# A nanobody against a Rhizobiaceae DUF4376 protein

The nanobody covers a run of strands on its target, a DUF4376 domain-containing protein from Rhizobiaceae, along with a neighbouring helix and a charged loop. The strands offer exposed backbone for hydrogen bonding and a mix of hydrophobic and charged side chains. Every statement about binding here is inferred from predicted structures, with no measurement behind it.

Target sequence, possibly one domain of the protein: MDIYNYHPDGGEYLGVSAADPDPLNSGAHLAPAFSTIIPPPDEREGFVRRFVDGAWGYSPEGEDETPPTEEPVVSVTMVSAELDRRLALGFDYNFGDERGTHHFGTTPQDMKRWTEEVTPLSQAYINMGQPGGRIGIKTETGPVFVTAAEWQLILLAAGAHRQPIYQAYFTLKDMAPIPADFATNPAYWP

Starting nanobody: QVQLVESGGGLAKPGGSLRLSCVATGTIISFGDVGWYRQAPGKDRELVAEITFDDDINYADSVKGRFTISRDDAKNAVYLQMSDLKSEDTAVYYCNIDFSGFPGNYFDDIDYWGQGTRVTVSS

Structure prediction before any mutation:
């Protein structure tokens, strides 16, 4: 049984596929979301075919792919995604010696490895009276070798980098309305 | 990025002296095992002298009593004072720093090499 797929945003025709048979009901089929059994009309040069309100129609090529709908309102979820993006960009740390400046990655995976492997090791060295204990660190600018005491300073620098990003998020999410330029306007972010 | 730059090689007569220097950028040499290797034509690279990160000093038997390794942490440099030079000491001398085996979130073995400085001992 042929089904005709369309894009969830604006309904543009994406192609035909076969519906999967329902394993529990002989002769029935499973219909995926954003599909119809109604065949699209013939292709028309200069137009795209769109399934809107239960019917196929034509829209001119180059029009907005979301036919006349209001612009999306900025949501807290969109601001939270921008927060997560900024928190994951990392930060520069200058050692002030021959190591120079390194870019410390702060993706969720980086922070997990910090929490599980690096920070406990640094604390164990310090607790054993070995603040000079040596630790190998993966950074975006290559490996760097630090002391356990230096790792504590790097953690303070990470906190100082991240705190104002969180503050910007909390300010923005409570605005009414949240500004449309929240992600790109540098005045909102540190 | 880590770079090791050797200097001080050249031509010497048997019984003479040379002082090799290696200056590091991009890393702290006292954090790793630092030392000198040499490679004569047609031979494998061999350890000459090293200072380990815990300050042990090791020499190849062939150079004991004639060569002295030292490290200057303020200059981030390691030196090889070569005395009583012999024709068998003719080689390219390489500076190395080795960070293998450090705990943390970087697990690969890592070492860095200089480009080498040529020492020729001939009459």
């Amino acid at each position: 049984m042929d089904i005709y797929n369309y894009h969830p945003d604006g309904g543009e025709y994406l192609g035909v596929s076969a519906a999967d048979p329902d394993p529990l009901n002989s002769g029935a089929h499973l219909a995926p979301a954003f599909s119809t059994i109604i065949p699209p009309p013939d292709e028309r040069e200069g137009f795209v075919r769109r399934f809107v309100d239960g019917a196929w129609g034509y829209s001119p090529e180059g029009e907005d792919e979301t036919p006349p709908t209001e612009e999306p309102v900025v949501s807290v979820t969109m601001v939270s995604a921008e927060l997560d993006r900024r928190l994951a960009l990392g930060f520069d740390y200058n050692f002030g010696d021959e190591r120079g400046t390194h870019h410390f990655g702060t993706t969720p995976q980086d922070m997990k490895r910090w929490t599980e492997e690096v920070t406990p090791l640094s604390q164990a060295y310090i607790n054993m009276g070995q603040p000079g204990g040596r630790i190998g660190i993966k950074t975006e600018t290559g490996p760097v070798f630090v002391t356990a005491a230096e790792w504590q300073l790097i953690l303070l620098a990470a906190g100082a980098h991240r705190q104002p990003i969180y503050q910007a998020y909390f300010t923005l999410k409570d605005m009414a309305p949240i500004p449309a330029d929240f992600a790109t306007n540098p005045a909102y972010w540190p | 990025q880590v770079q090791l730059v050797e200097s001080g090689g050249g031509l010497a007569k048997p019984g003479g002296s040379l002082r090799l220097s290696c200056v590091a950028t991009g890393t702290i040499i006292s954090f790793g095992d630092v030392g000198w290797y040499r490679q004569a034509p047609g031979k494998d690279r061999e350890l000459v002298a090293e200072i380990t990160f815990d300050d042990d000093i090791n020499y190849a038997d062939s150079v004991k009593g004639r060569f002295t390794i030292s490290r200057d942490d303020a200059k981030n440099a390691v030196y090889l004072q070569m005395s009583d030079l012999k024709s068998e000491d003719t080689a390219v001398y390489y500076c190395n720093i080795d960070f293998s085996g450090f705990p943390g979130n970087y697990f690969d073995d890592i070492d860095y090499w200089g480009q080498g400085t040529r020492v020729t001992v001939s009459s």

Residues are numbered sequentially along each chain, not by an antibody scheme. At the start, the binder's CDR1 reaches from the target's Asp97–Arg99 loop to its Phe145–Thr147 strand. CDR3 runs along the target's Gly136–Lys138 backbone and touches the helix at Glu117, Val118 and Leu121. Each variant is made from and compared with the current lead, which begins as the starting nanobody.

## I28W

Computed binding drops sharply with I28W in CDR1. The binder's Ile28 rests against Asp97 and Arg99 of the target loop, whereas with tryptophan the model cannot place the nanobody reliably. The large, rigid indole is probably too much for a space that suits a compact aliphatic side chain. The starting design stays in the lead.

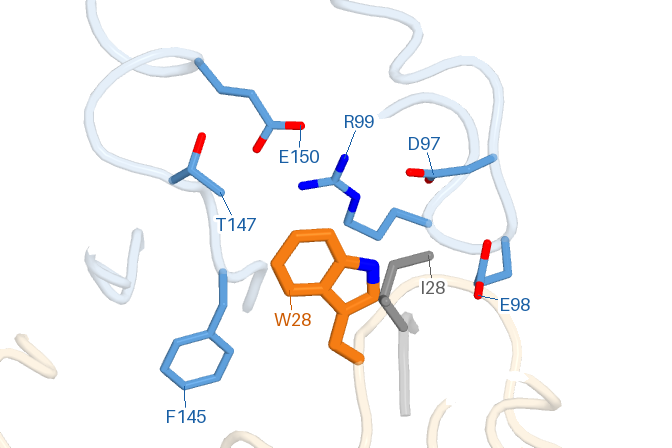
I28W near the target's Asp97, Glu98 and Arg99, with the old side chain gray, the new one orange and target residues blue. Only one of the repeated predictions is pictured each time, with dashes for its possible hydrogen bonds; the text follows the consensus of the predictions, so the two can differ.

## G26S and G104V

With G26S in CDR1 and G104V in CDR3, the nanobody is far less likely to bind, by the model. Its Gly26 makes a backbone-to-backbone hydrogen bond with the target's Glu98, and its Gly104 only grazes the target's Glu117, Leu121, Ile135 and Gly136. The variant has no dependable pose and is set aside. Either substitution could add unwanted bulk or restrict the backbone, and this pair cannot separate their effects.

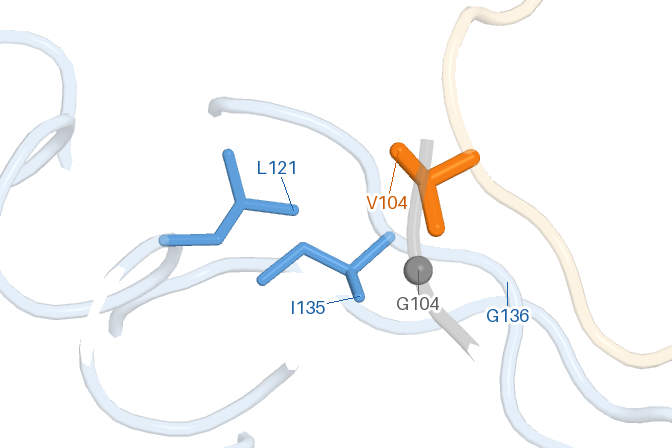
G104V, with the variant laid onto the earlier design's pose, beside the target's Leu121, Ile135 and Gly136.

## P103H

P103H in CDR3 leaves computed binding about where it was. The binder's Pro103 touches the target's Leu121 and hydrogen-bonds through its backbone to Gly136. Histidine keeps that bond and gives up the Leu121 contact, while the binder's Phe102 and Tyr106 pick up the target's Ile135 and Gly136, respectively. The proline ring therefore seems dispensable, though the swap earns no place in the lead.

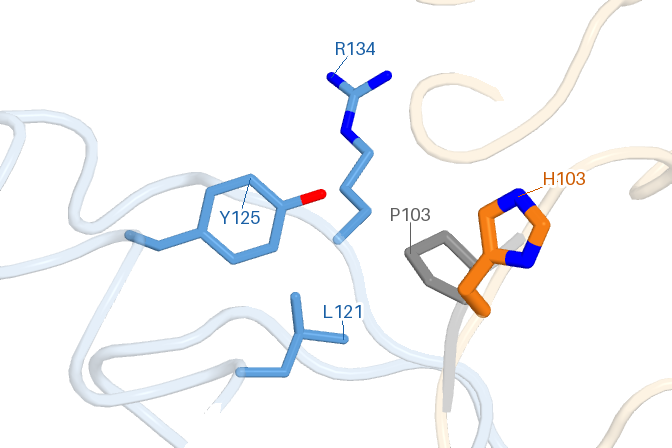
P103H with the target's Leu121, Tyr125 and Arg134.

## F31N

The CDR1 substitution F31N makes binding much less likely in the model. The binder's Phe31 lies across the target's Phe145, Val146 and Thr147, and with asparagine no convincing complex is predicted. A short, polar amide presumably cannot cover this stretch of strand as a broad hydrophobic ring does. Phe31 stays.

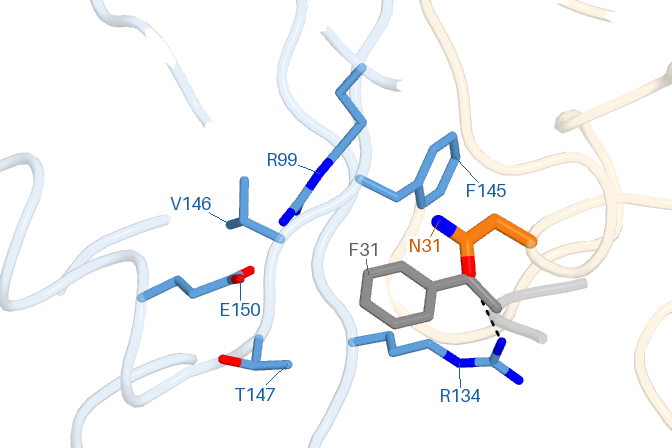
F31N beside the target's Phe145, Val146 and Thr147.

## F107G

Computed binding is essentially unchanged by F107G in CDR3. The binder's Phe107 leans on Glu117 of the target helix, and glycine makes no consistent contact in its place. Losing a whole ring at so little cost suggests that its contact with the acidic side chain contributes little. The lead remains the same.

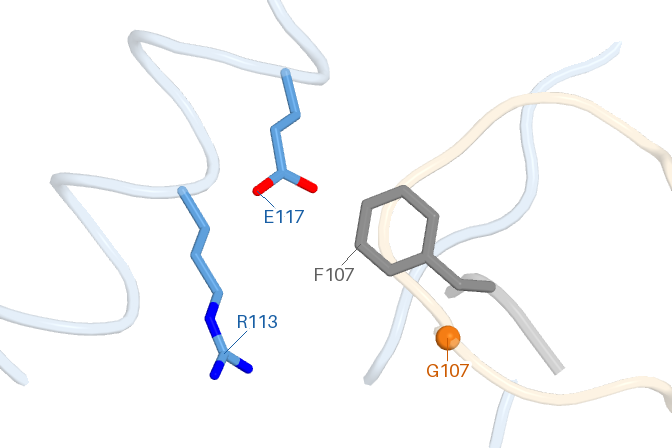
F107G near the target's Arg113 and Glu117.

## F99I

F99I in CDR3 sends computed binding down steeply. The binder's Phe99 meets the target's Phe145, one aromatic ring against another, and the isoleucine variant has no trustworthy pose. Isoleucine is still hydrophobic, so the likely shortfall is shape: it is shorter, branches next to the backbone and has no flat face. The substitution is dropped.

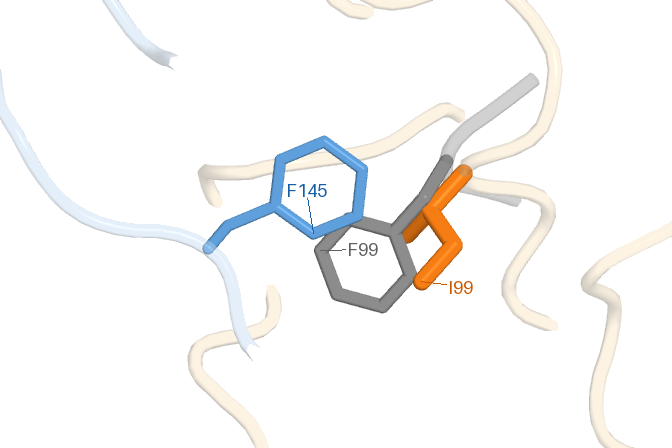
F99I and the target's Phe145.

## G26R

By the model, a nanobody carrying G26R is far less likely to bind. Arginine might look like a partner for the target's acidic Glu98, but the existing hydrogen bond from the binder's Gly26 joins backbone to backbone, and the variant cannot be positioned with confidence. The close approach or the CDR1 conformation may depend on having no side chain here. That would also be enough to explain the G26S and G104V result. Gly26 is retained.

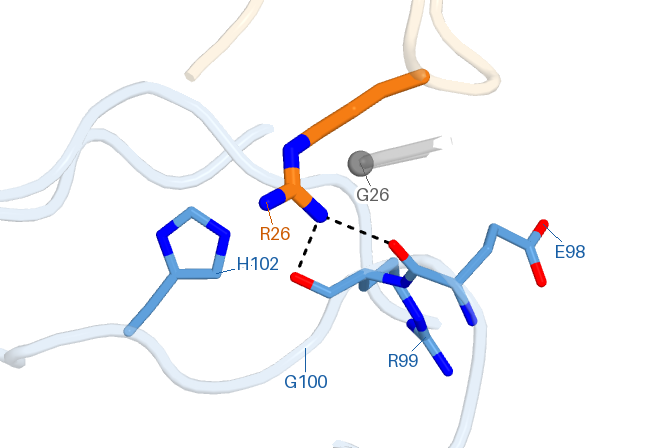
G26R beside the target's Glu98, Arg99, Gly100 and His102.

## F31Y and I110V

Computed binding goes up when F31Y in CDR1 is combined with I110V in CDR3. The binder's Tyr31 keeps the ring's contacts with the target's Phe145, Val146 and Thr147, reaches Arg134 and Glu150 as well, and hydrogen-bonds to Glu150. The binder's Val110, one carbon smaller than isoleucine, still touches the target's Pro143 and Phe145.

Elsewhere, the binder's Phe53 stops resting on the target's Arg134, Asn105 leaves the target's Val118, and Pro103 loses its backbone bond to the target's Gly136. The new hydrogen bond is a tempting explanation for the gain, but the two substitutions arrive together and neither can claim it alone. Both carry forward as the current lead.

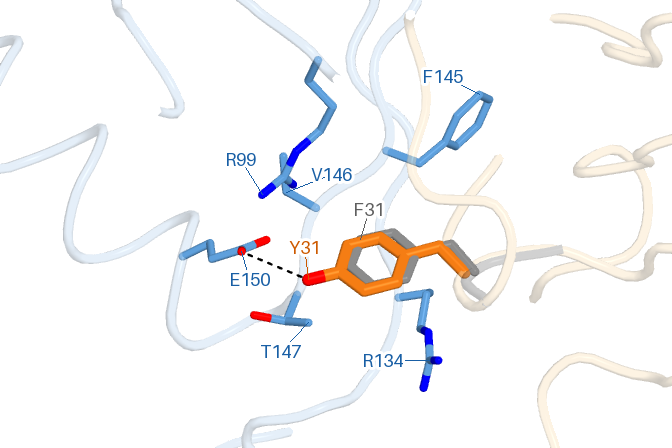
F31Y among the target's Arg134, Phe145, Val146, Thr147 and Glu150.

## F99L

F99L lowers computed binding. Like the phenylalanine it replaces, the binder's Leu99 touches the target's Phe145, and the binder's Phe53 returns to the target's Arg134. Leucine preserves a pose where isoleucine did not, perhaps because it branches at the same carbon as phenylalanine, but it seems a poorer match for the target's ring. The current lead keeps Phe99.

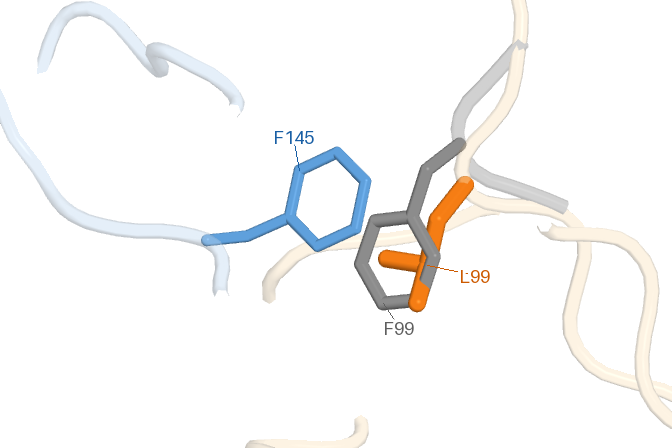
F99L and the target's Phe145.

## F99W

With F99W, the model rates binding as much less likely. The binder's Trp99 still reaches the target's Phe145, and its Phe53 again touches the target's Arg134, so the contacts alone do not explain the fall. Taken with isoleucine and leucine, the result suggests that this site needs phenylalanine's particular size and shape, beyond being hydrophobic or aromatic. The lead is unchanged.

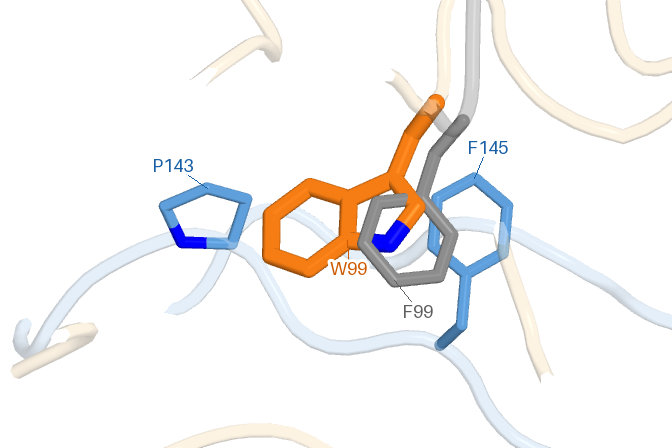
F99W beside the target's Pro143 and Phe145.

## G26L and Y31R

Pairing G26L with Y31R in CDR1 brings a large fall in computed binding. In the current lead, the binder's Gly26 bonds to the backbone of the target's Glu98, while its Tyr31 covers the Phe145–Thr147 strand, touches Arg134 and bonds to Glu150. The variant yields no reliable complex and is discarded.

An arginine at binder position 31 could pair with the target's Glu150, but it removes the ring and brings positive charge near the target's Arg134. Since replacing Gly26 alone can already upset the pose, the cost of Y31R itself remains unknown.

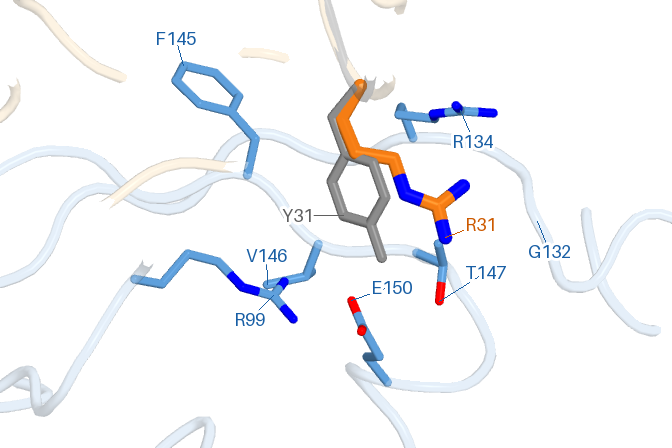
Y31R, with the variant laid onto the earlier design's pose, near the target's Arg134, Phe145, Thr147 and Glu150.

## F102I

F102I in CDR3 makes the nanobody more likely to bind, by the model. Both the old and new side chains lie against the target's Arg134, and the binder's Asn105 gains a contact with the target's Phe145. An aromatic ring is evidently not required beside this arginine. The smaller side chain may let CDR3 settle better along the strands, although the contacts change too little to show why. This variant becomes the current lead.

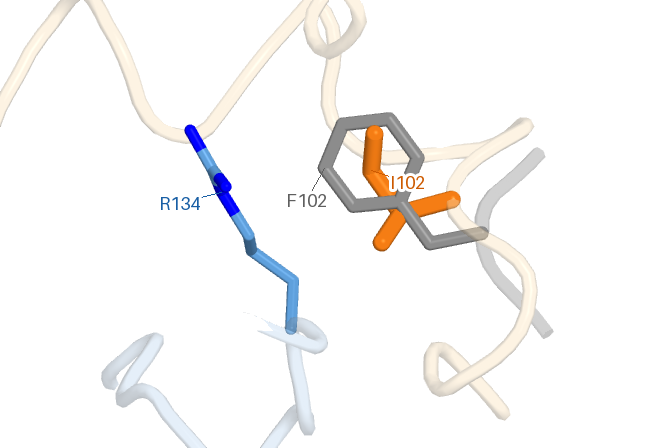
F102I against the target's Arg134.

## G104I

Computed binding holds roughly level with G104I in CDR3. In the current lead, the binder's Gly104 has a backbone hydrogen bond with the target's Gly136. Isoleucine loses it and instead nestles between helix and strand, against the target's Glu117, Val118, Leu121 and Ile135.

The binder's Ile102 also gains the target's Ile135 and Phe145, and its Phe107 gains Pro143, while its Asn105 leaves Phe145. The added hydrophobic contact may simply offset what is lost. The lead keeps Gly104.

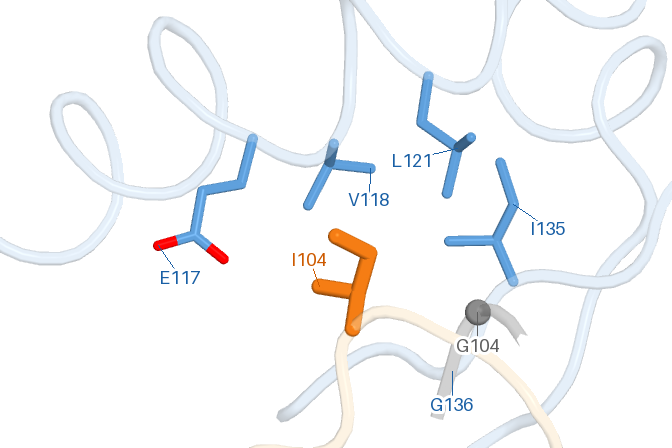
G104I, with the old binder laid onto the new pose, among the target's Glu117, Val118, Leu121, Ile135 and Gly136.

## G104L

G104L makes no real difference to how likely the model finds binding. The binder's Leu104 makes the same trade as isoleucine, giving up the bond to the target's Gly136 for contacts with Glu117, Val118, Leu121 and Ile135. Nearby, the binder's Ile102 gains the target's Ile135 and Phe145, and Pro103 gains the target's Leu121. The binder's Asn105 loses the target's Phe145, and Phe107 loses the target's Gly136 and Ile137.

Leucine is not carried forward. Room for both of these side chains suggests that G26S was the likelier problem in its pairing with G104V, though valine is never tried alone.

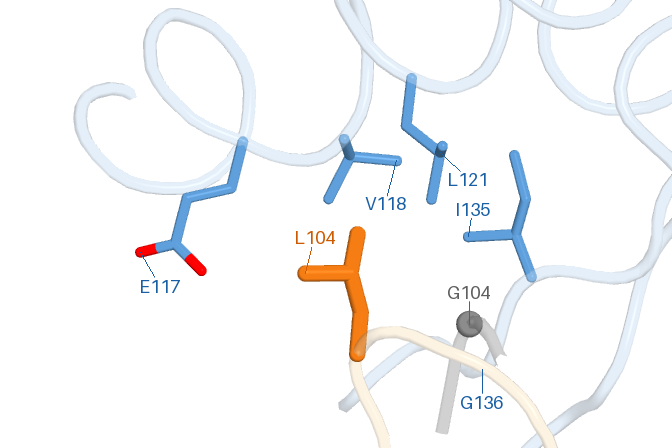
G104L, with the old binder laid onto the new pose, among the target's Glu117, Val118, Leu121, Ile135 and Gly136.

## Y31F

Y31F, which restores the original CDR1 residue, raises computed binding. The binder's Phe31 loses the contact and hydrogen bond with the target's Glu150, keeps Arg134, Phe145, Val146 and Thr147, and adds Arg99. In CDR3, Ile102 gains the target's Ile135 and Phe145, and Pro103 gains the target's Leu121. The binder's Gly104 and Phe107 part from the target's Gly136, and its Asn105 from the target's Phe145.

The hydroxyl is thus unnecessary in this background, perhaps because its bond does not repay the cost of shedding water. That hints that I110V drove the earlier paired gain, though it is never tested by itself. The substitution is kept.

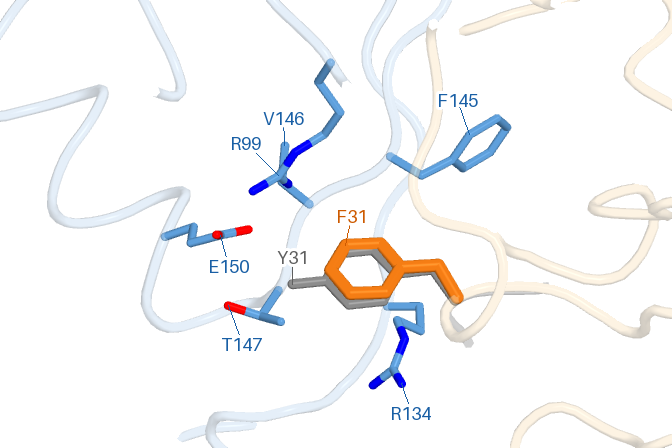
Y31F among the target's Arg99, Arg134, Phe145, Val146, Thr147 and Glu150.

## The resulting nanobody

The best design overall differs from the start only by F102I and I110V. It is far more likely to bind, by the model, and its interface is predicted with confidence.

Final sequence: QVQLVESGGGLAKPGGSLRLSCVATGTIISFGDVGWYRQAPGKDRELVAEITFDDDINYADSVKGRFTISRDDAKNAVYLQMSDLKSEDTAVYYCNIDFSGIPGNYFDDVDYWGQGTRVTVSS

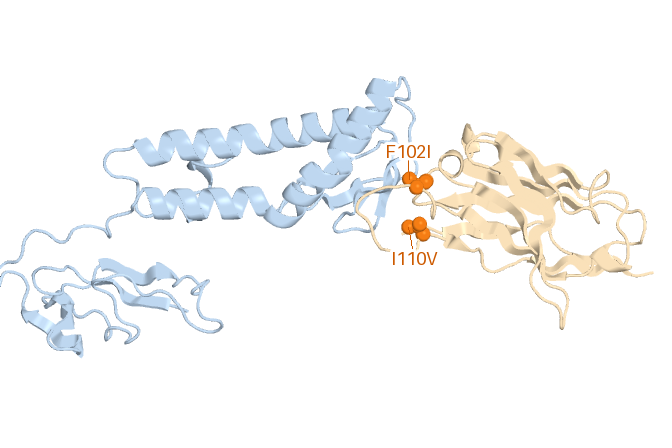
The whole final complex, with the target pale blue, the binder pale orange and the side chains that differ from the start as orange spheres.

## What this target wants from a binder

The predictions favor a hydrophobic cluster around the target's Phe145, formed by binder positions 31, 99, 102, 106 and 110. Position 31 does best with phenylalanine, accepts tyrosine and fares badly with asparagine. Position 99 prefers phenylalanine to leucine, and strongly to isoleucine or tryptophan. Isoleucine improves on phenylalanine at 102, and valine fits at 110, although its separate contribution is unproven.

At the target's Asp97–Arg99 loop, the model favors keeping the binder's Gly26 and compact Ile28, and avoiding a side chain at 26 or tryptophan at 28. Along the strand, the binder's Pro103 and Asn105 hydrogen-bond to the backbone of the target's Gly136, and Asn105 to that of Lys138 too, though Asn105 and Tyr106 are never varied.

Binder positions 103, 104 and 107, which face the helix, tolerate the single substitutions tried without a predicted gain. Extra contacts there are no guarantee of improvement, and the predictions reward a close fit around the target's Phe145 more than added bulk.